Researcher: This site on a histidine kinase from an unclassified Pseudoalteromonas mixes oily side chains with polar, often acidic loops. How does a nanobody cover the former without stranding the latter away from water?

The target sequence is: MKKIIFYSTFLGSCLNTVNATDLSTPEHLVTTNVGITSNYLWRGITQTDKKLGVSAGADYNHQSGFYAGTWLSNVDFNDDTDLELDMYSGYSTQIKGADVDFGYIYYGYQGGKDNHFSEAYIKVSFDGLNLGISTLVDSQWEDNFSELTYFEGNYTFELPKNLSFGLHAGFYDLNDARNYRDFGIALSHISGLSLMVTTLDGNQALEDELISISYNRSFDL

The starting nanobody, our initial reference, is: QVQLVESGGGLVQPGGSLRLSCAASRSGPFILEDGWYRQAPGKERESVASHTISGRTNYADSVKGRFTISRDNAKNTVYLQMNSLKPEDTAVYYCTTYDLLSSEESWGQGTQVTVSS

Predicted complex (target, then binder):
């Protein structure tokens, strides 16, 4: 039995992992994905100024639990930045019925700024619950020295007719008045169609209520 | 480190107009808010106009309806269009920017606006 964990509903990047305990899992698995969204949301913040986003990615999963991947999307940060390219790698394993994933992600940007940054993360999944911690470990800007940490919890209910319902809560610890919380709900279908509604609180410049309609497909190679 | 360069100040008669520009050469990955402050001689700095990443604009009561903040994303430049200028608008005008992942506000050197008959 093959199991792939999707993070697409509340994550900016699609991270697919293969459970190492699935005996039918091939030693090497390469998957690709494409997506279109009305609004690319990352930690409760629009990455496309509430406009269309188009994405593509590729993931390698080794039977041992090692994975590496890349993902790209257009972005609009109200400046001349127009493309995000992510590169990530990590390890996924199972401990007492919980899936544990730890890794490293590099966020790259193109368009006129040198604003690359990287995070280290740990994510734990258990019976529809997904918890995560992501912390800044490298950046391109000199005056940002602090370890900035995002905490999140997601819960997914299975529903009839190949639907699922998701809940999201996040807290971004930015070490000062920039701190914020984001919350969301999502309805998803096995076809790849999803609807998400979010709200953000605690930072007046960011406070907004957002909606996103998305369609994502994955393909085994 | 962000570098902000203001321009467009000068001497103008009451009722006149000026357009201030602020060009940034560096910033963090996500501009959270940018805007304009001013400081008249012997007074504290005050916020004049701001624009947030979520699309909100804020204006000081004293300039509402006369000043307009706008942005040219391709040039990474923020503008302040100042119409119907009054002598009390005389001040040094400063551009600011504030980034989500950077802990410090950045300020320019300022540009002088003088409204005098």
């Amino acid at each position: 039995m093959k199991k792939i964990i999707f993070y697409s509903t509340f994550l900016g990047s699609c991270l697919n992992t293969v459970n190492a305990t699935d005996l039918s899992t091939p030693e090497h698995l390469v998957t690709t994905n494409v997506g279109i969204t009305s609004n690319y949301l990352w930690r409760g913040i629009t990455q496309t100024d509430k406009k269309l986003g188009v994405s593509a990615g590729a993931d390698y999963n080794h039977q041992s639990g090692f994975y590496a991947g890349t993902w790209l999307s257009n972005v609009d940060f109200n400046d001349d930045t127009d493309l995000e390219l992510d590169m990530y790698s990590g390890y996924s394993t199972q401990i007492k019925g919980a899936d544990v994933d730890f890794g490293y992600i590099y966020y790259g940007y193109q368009g006129g700024k040198d604003n690359h940054f990287s995070e280290a993360y740990i994510k734990v999944s258990f019976d529809g619950l997904n918890l995560g911690i992501s912390t800044l470990v490298d950046s391109q800007w000199e005056d940002n020295f602090s370890e900035l940490t995002y905490f999140e919890g997601n819960y997914t209910f299975e529903l009839p007719k190949n639907l699922s319902f998701g809940l999201h809560a996040g807290f971004y610890d930015l070490n000062d008045a920039r701190n914020y919380r984001d919350f969301g709900i999502a309805l998803s279908h096995i076809s790849g169609l999803s609807l998400m509604v979010t709200t953000l609180d605690g930072n007046q410049a960011l406070e907004d209520e957002l909606i996103s309609i998305s369609y994502n497909r994955s393909f085994d190679l | 480190q962000v570098q902000l360069v203001e321009s467009g100040g000068g001497l103008v008669q009451p009722g006149g107009s000026l357009r201030l520009s602020c060009a940034a050469s560096r910033s963090g990955p996500f501009i959270l808010e940018d805007g304009w402050y001013r400081q008249a001689p012997g007074k504290e700095r005050e916020s004049v106009a701001s624009h947030t990443i979520s699309g909100r604009t804020n204006y000081a009561d004293s300039v509402k309806g006369r000043f307009t903040i706008s942005r040219d994303n391709a040039k990474n430049t923020v503008y302040l269009q100042m119409n119907s200028l009054k002598p009390e608008d005389t001040a040094v005008y400063y551009c600011t920017t504030y980034d989500l992942l950077s802990s410090e506000e950045s300020w320019g050197q300022g540009t002088q606006v003088t409204v005098s008959s």

Modeller: All the structures and binding effects here come from prediction, not laboratory measurement. Numbering runs sequentially along each chain, without an antibody scheme. Edited residues are always the binder's, and those they touch are the target's.

Researcher: What about asparagine in place of Leu32 and phenylalanine in place of Leu100? In CDR1, Leu32 rests against Ala205 and Leu206. In CDR3, Leu100 meets Leu174 and Tyr180, and its backbone hydrogen-bonds to Arg178.

Modeller: The mutant ranks far lower and has no reliable binding position. Added polarity at 32 or bulk at 100 could be responsible.

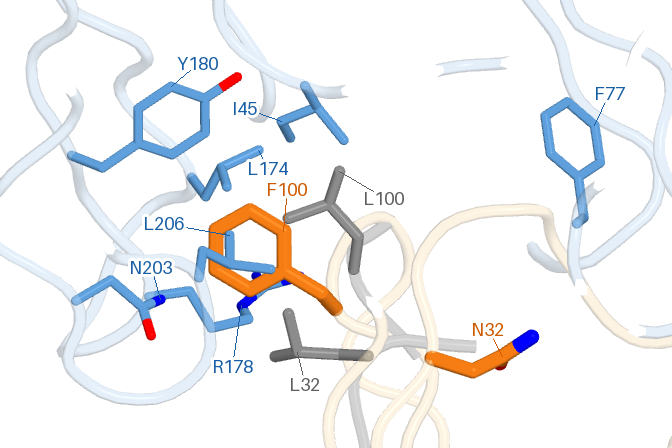
Positions 32 and 100 near target Leu174, Tyr180 and Leu206, with old leucines gray, new asparagine and phenylalanine orange, and target residues blue. Here and below, any dashes link polar atoms that lie close in one sampled model; some don't hold up in repeat predictions, and the text doesn't count them.

Researcher: And phenylalanine in place of Leu100 alone, beside Leu174 and Tyr180?

Modeller: The predicted effect is strongly negative, again without a dependable pose. This edit suffices for the loss, perhaps because the loop in this reference cannot accommodate a rigid ring.

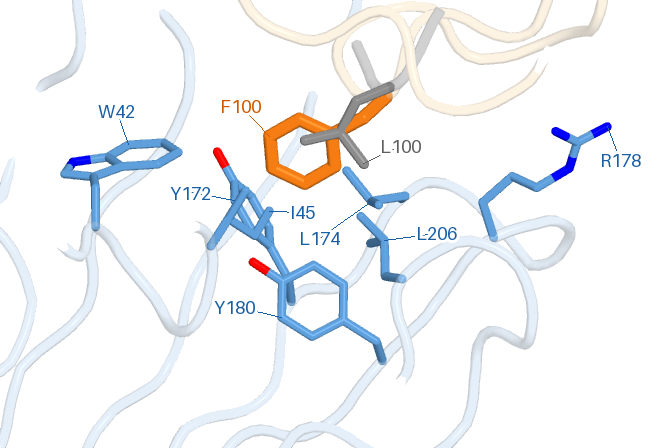
Phenylalanine in place of Leu100, near target Tyr172, Leu174 and Tyr180.

Researcher: Take glutamate in place of Leu32, leucine in place of Ser102 and threonine in place of Ser103. Leu32 covers Ala205 and Leu206, Ser102's backbone bonds to Arg178, and Ser103 grazes Asp176 and Arg178.

Modeller: It comes out behind in the prediction, with its placement uncertain. A charge against that nonpolar patch may be costly, but the edits cannot be separated.

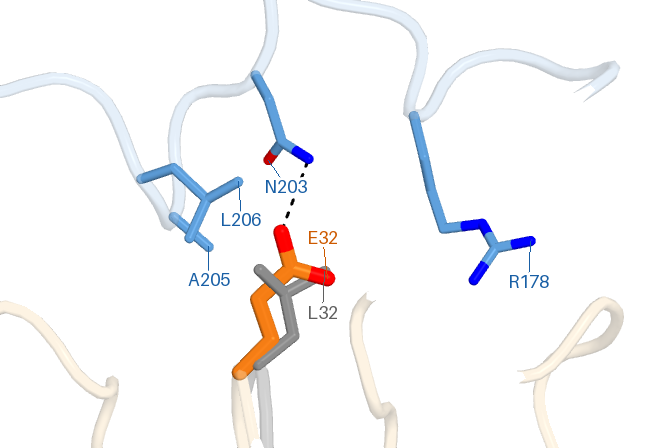
Glutamate in place of Leu32, near target Arg178, Ala205 and Leu206.

Researcher: Leu101 nestles among Phe117, Trp141 and Leu148, with a backbone hydrogen bond to Trp141. What does glutamate in place of Leu101 do?

Modeller: It ranks much lower, and no clear pose emerges. A carboxylate would probably shed water there with little compensation.

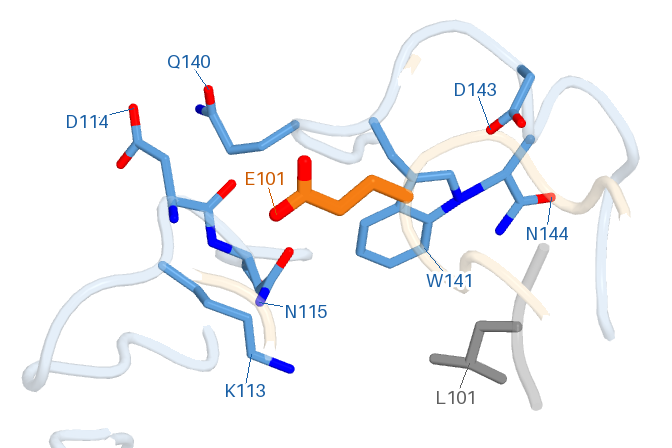
Glutamate in place of Leu101, overlaid on the reference pose near target Asn115, Gln140 and Trp141.

Researcher: Valine in place of Leu101 would offer those same neighbours a nonpolar group. How does it fare?

Modeller: It falls far behind in the prediction and lacks a settled position. Being oily seems insufficient, so leucine's reach and shape probably matter too.

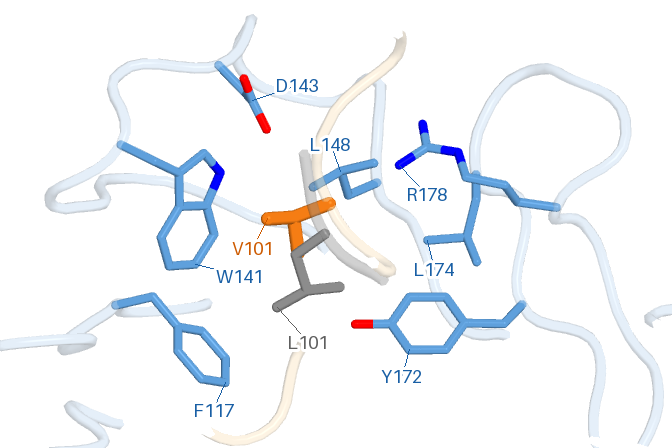
Valine in place of Leu101, near target Phe117, Trp141 and Leu148.

Researcher: Consider valine in place of Phe30, isoleucine in place of Leu101 and asparagine in place of Ser102. Phe30, in CDR1, touches Trp42, Gln47, Phe77 and Phe117; the others hold their hydrophobic cluster and Arg178 bond, respectively.

Modeller: The predicted effect is heavily negative, leaving the pose unresolved. Isoleucine branches near the backbone like valine, which may suit 101 poorly, though the other edits could contribute.

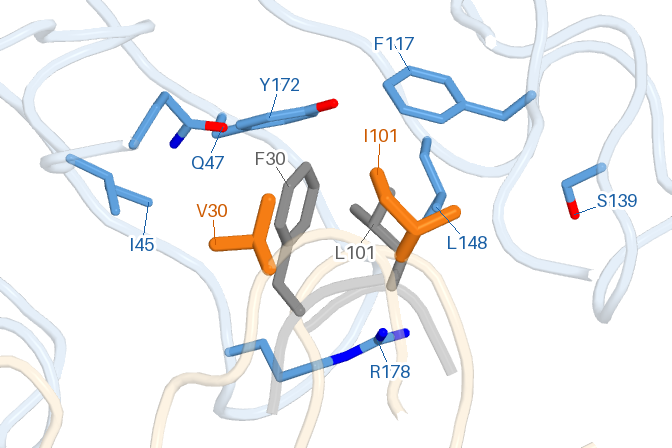
Valine in place of Phe30 and isoleucine in place of Leu101, near target Gln47, Phe117 and Leu148.

Researcher: What of isoleucine in place of Phe30, leucine in place of Asp99 and aspartate in place of Ser102? Phe30 lies in that aromatic patch, Asp99 brushes Arg178, and Ser102's backbone bonds to it.

Modeller: This mutant ranks higher and becomes the reference. Ile30 retains Trp42 and Phe77, while Leu99 only skims Arg178. Asp102 keeps the backbone bond and meets Trp141, despite Glu142's like charge nearby. The binder's Ser27 gains a hydrogen bond to Lys113's backbone. The loops may settle better, but no single edit can take credit.

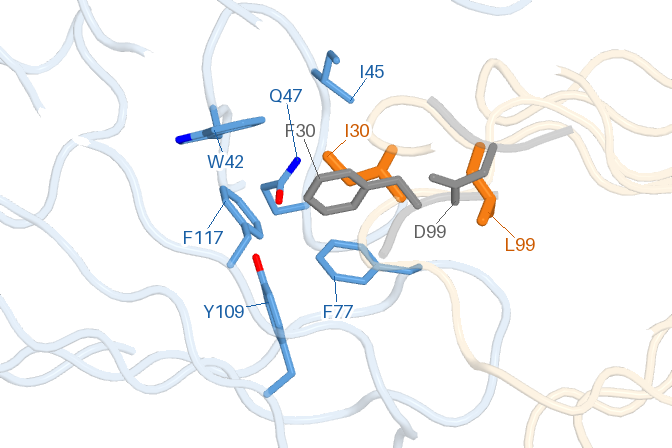
Isoleucine in place of Phe30 and leucine in place of Asp99, with target Trp42, Phe77 and Phe117.

Researcher: Suppose we have phenylalanine in place of Tyr98 and arginine in place of Leu100. Tyr98, in CDR3, leans on Arg178; Leu100 now touches Ile45 and Leu174 and still bonds to Arg178.

Modeller: That ranks far lower, with no trustworthy pose. I suspect the charge introduced among nonpolar neighbours at 100, although the lost hydroxyl at 98 is not tested separately.

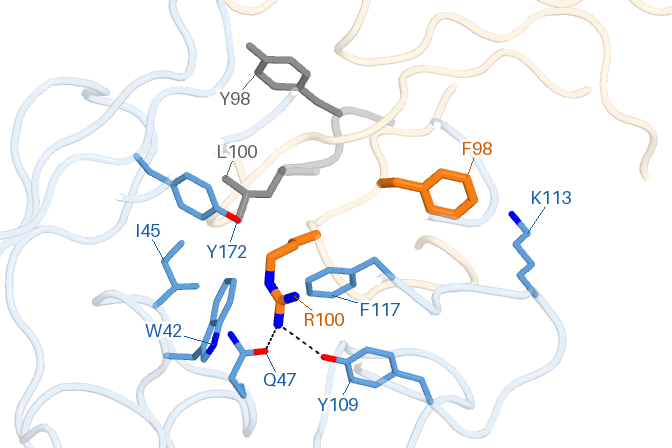
Phenylalanine in place of Tyr98 and arginine in place of Leu100, with target Trp42, Ile45 and Tyr172.

Researcher: How about serine in place of Leu32, arginine in place of Glu33 and leucine in place of Ile53? Leu32 contacts Arg178 and Leu206, Glu33 hardly reaches Ala205, and Ile53, in CDR2, meets Leu206.

Modeller: The mutant comes out far behind in the prediction and cannot be placed reliably. Serine may leave Leu206 poorly covered. Every polar replacement of Leu32 so far accompanies a loss, but always alongside other edits.

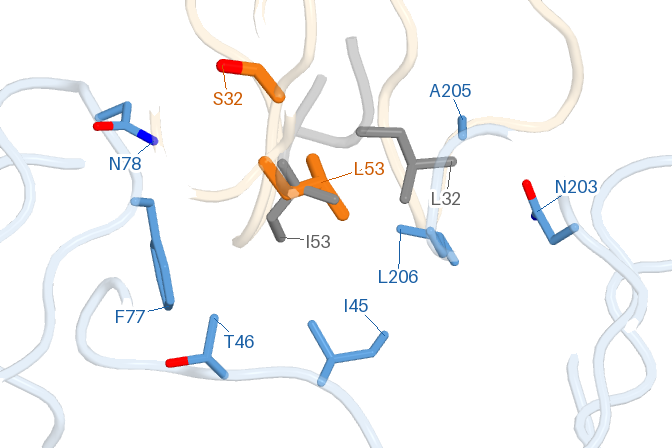
Serine in place of Leu32 and leucine in place of Ile53, near target Phe77, Ala205 and Leu206.

Researcher: What happens with just leucine in place of Tyr98, which lies against Arg178?

Modeller: The predicted effect is positive, so this is the new reference. Leu98 also lies against Arg178, suggesting that a ring is unnecessary. The binder's Ser27 gains contact with Asn115, while its Asp102 leaves Trp141. These contacts do not clearly explain the gain.

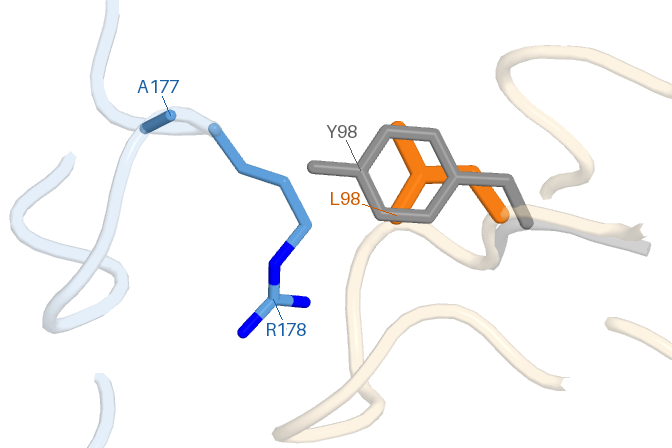
Leucine in place of Tyr98, beside target Ala177 and Arg178.

Researcher: Consider phenylalanine in place of Pro29 and tyrosine in place of Ile53. Pro29, in CDR1, touches Phe77, Tyr109, Asn115, Phe117 and Trp141, while Ile53 meets Leu206.

Modeller: The pair ranks higher and is carried forward. Phe29 trades Asn115 for Trp42, sitting among aromatic rings. Tyr53 keeps Leu206, adds Ile45 and Phe77, and hydrogen-bonds to Thr46's backbone. Both plausibly fill nonpolar space better, though their shares are unknown.

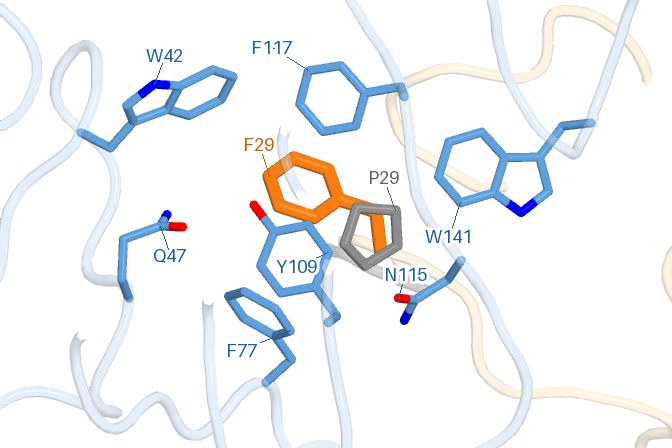
Phenylalanine in place of Pro29, among target Trp42, Phe77, Tyr109, Phe117 and Trp141.

Researcher: What about asparagine in place of Gly28 and isoleucine in place of Tyr53? Gly28 skirts Asp79, Asn115 and Trp141; Tyr53 spans Ile45, Phe77 and Leu206 and bonds to Thr46.

Modeller: It ranks much lower, with no convincing pose. Isoleucine serves at 53 in earlier references, so either tyrosine's reach matters more alongside Phe29, or asparagine disturbs CDR1, or both.

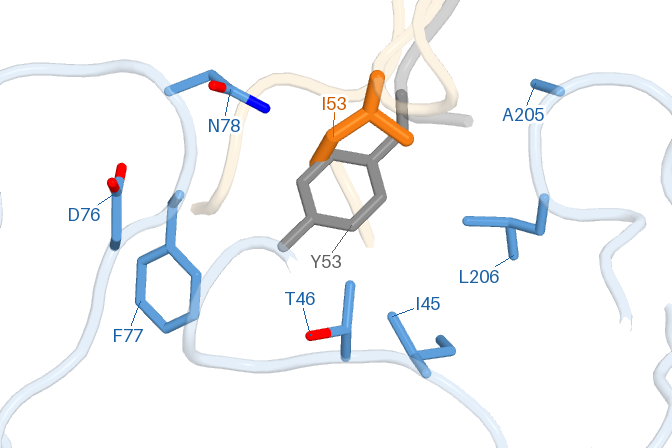
Isoleucine in place of Tyr53, overlaid on the reference pose near target Ile45, Thr46, Phe77 and Leu206.

Researcher: And glutamine in place of Leu98, the residue against Arg178?

Modeller: The prediction is essentially level, and the reference stays. Gln98 maintains that contact, suggesting that this position accepts a medium-sized side chain, polar or not.

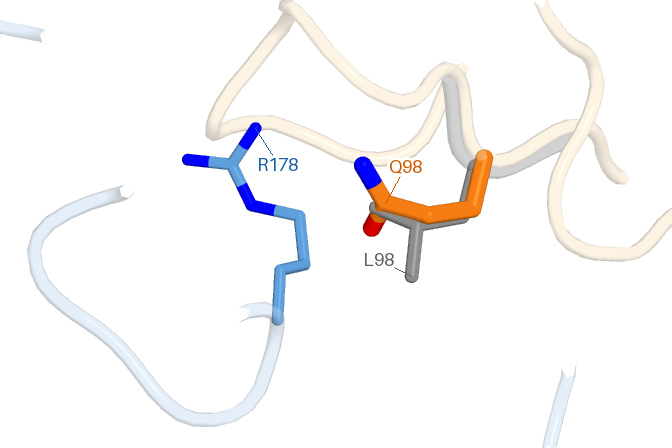
Glutamine in place of Leu98, beside target Arg178.

Researcher: Take valine in place of Gly28 with phenylalanine in place of Leu100. Gly28 makes only glancing contacts, while Leu100 touches Leu174 and bonds to Arg178.

Modeller: It ranks about the same and is not adopted. Val28 meets Trp141. Phe100 keeps both contacts and adds Trp42, Ile45, Tyr172, Tyr180 and Leu206, but the binder's Leu99 loses Trp141 and its Ser103 loses a hydrogen bond to Glu142. Gains and losses may cancel. Given its earlier cost, the ring's fit apparently depends on the surrounding binder residues.

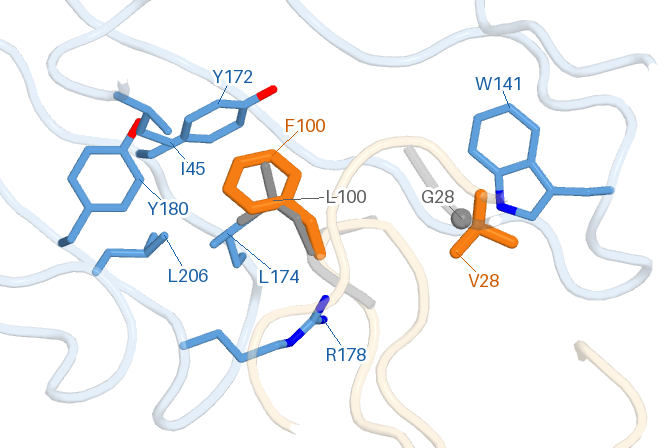
Valine in place of Gly28 and phenylalanine in place of Leu100, near target Trp141, Tyr172, Leu174 and Tyr180.

Researcher: Asp102 touches Trp141, bonds to Arg178 through its backbone and sits near negatively charged Glu142. What does leucine in place of Asp102 do?

Modeller: The predicted effect is sharply negative, and the pose becomes uncertain. Removing the like charge brings no net benefit. Since serine also supports a pose here, a small polar residue may help shape the loop.

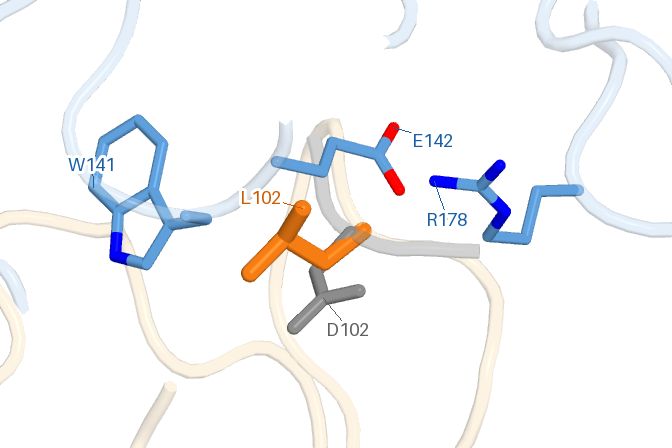
Leucine in place of Asp102, overlaid on the reference pose near target Trp141, Glu142 and Arg178.

Researcher: How about phenylalanine in place of Ile30, arginine in place of Tyr53 and glycine in place of Ser54? Ile30 and Tyr53 both touch Ile45 and Phe77, with Tyr53 also reaching Thr46 and Leu206. Ser54 meets Leu206 and hydrogen-bonds to Ala205's backbone.

Modeller: This comes out far behind in the prediction. Phe30 preserves its neighbours, but Arg53 makes only faint contacts and Gly54 no lasting ones. The binder's Ser27 and Asn76 also lose hydrogen bonds to Asp80. A loosened CDR2 is the likeliest explanation.

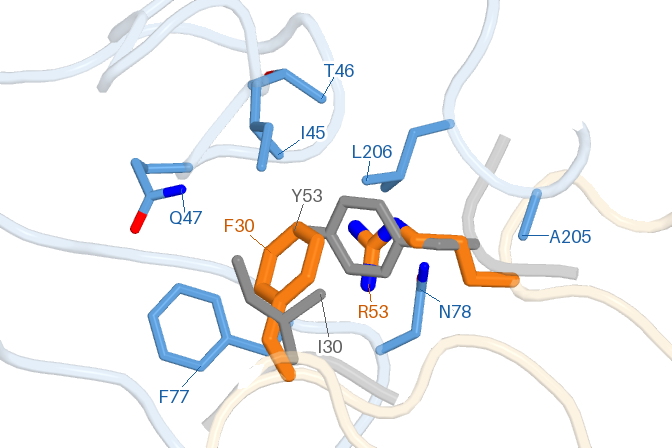
Phenylalanine in place of Ile30 and arginine in place of Tyr53, near target Ile45, Thr46, Phe77 and Leu206.

Researcher: What of leucine in place of Phe29, valine in place of Ile30 and threonine in place of Ser54? Phe29 occupies the aromatic cluster, Ile30 contacts Ile45 and Phe77, and Ser54 holds Ala205 and Leu206.

Modeller: The ranking hardly moves, so the reference stands. Leu29 loses only Trp42, Val30 keeps Phe77, and Thr54 keeps Leu206 without the Ala205 bonds. The binder's Tyr53 gains a backbone hydrogen bond to Asn78. Enough nonpolar contact apparently survives these conservative edits.

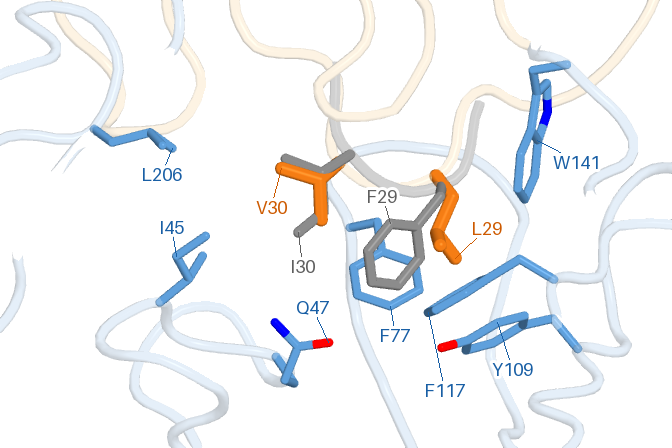
Leucine in place of Phe29 and valine in place of Ile30, near target Phe77, Tyr109, Phe117 and Trp141.

Researcher: Which design is best overall?

Modeller: The reference carrying Phe29, Ile30, Tyr53, Leu98, Leu99 and Asp102. It ranks far higher than the start, and its predicted interface is confident.

Its sequence is: QVQLVESGGGLVQPGGSLRLSCAASRSGFIILEDGWYRQAPGKERESVASHTYSGRTNYADSVKGRFTISRDNAKNTVYLQMNSLKPEDTAVYYCTTLLLLDSEESWGQGTQVTVSS

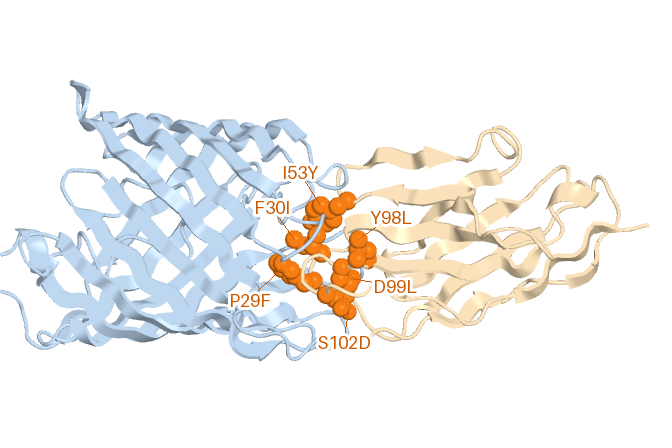
The whole final complex, with the target pale blue, the binder pale orange and side chains differing from the start as orange spheres.

Researcher: So what does this target want from a binder?

Modeller: The predictions favor well-fitted nonpolar side chains bordered by hydrogen bonds. Binder position 101 prefers leucine against Phe117, Trp141 and Leu148. Position 29 suits phenylalanine or leucine in the aromatic cluster, 30 a branched aliphatic residue beside Phe77, and 53 tyrosine bridging Ile45, Phe77 and Leu206. Leucine is the safest choice at 32 and 100, while 98 accepts leucine or glutamine. Around these, the predictions favor a small polar residue at 102, backbone bonds from CDR3 to Arg178, and the framework's retained bonds to Asn78 and Asp80. They disfavor charge or shortening at 101 and leucine at 102 and, less certainly, polar residues at 32 and arginine at 53 or 100.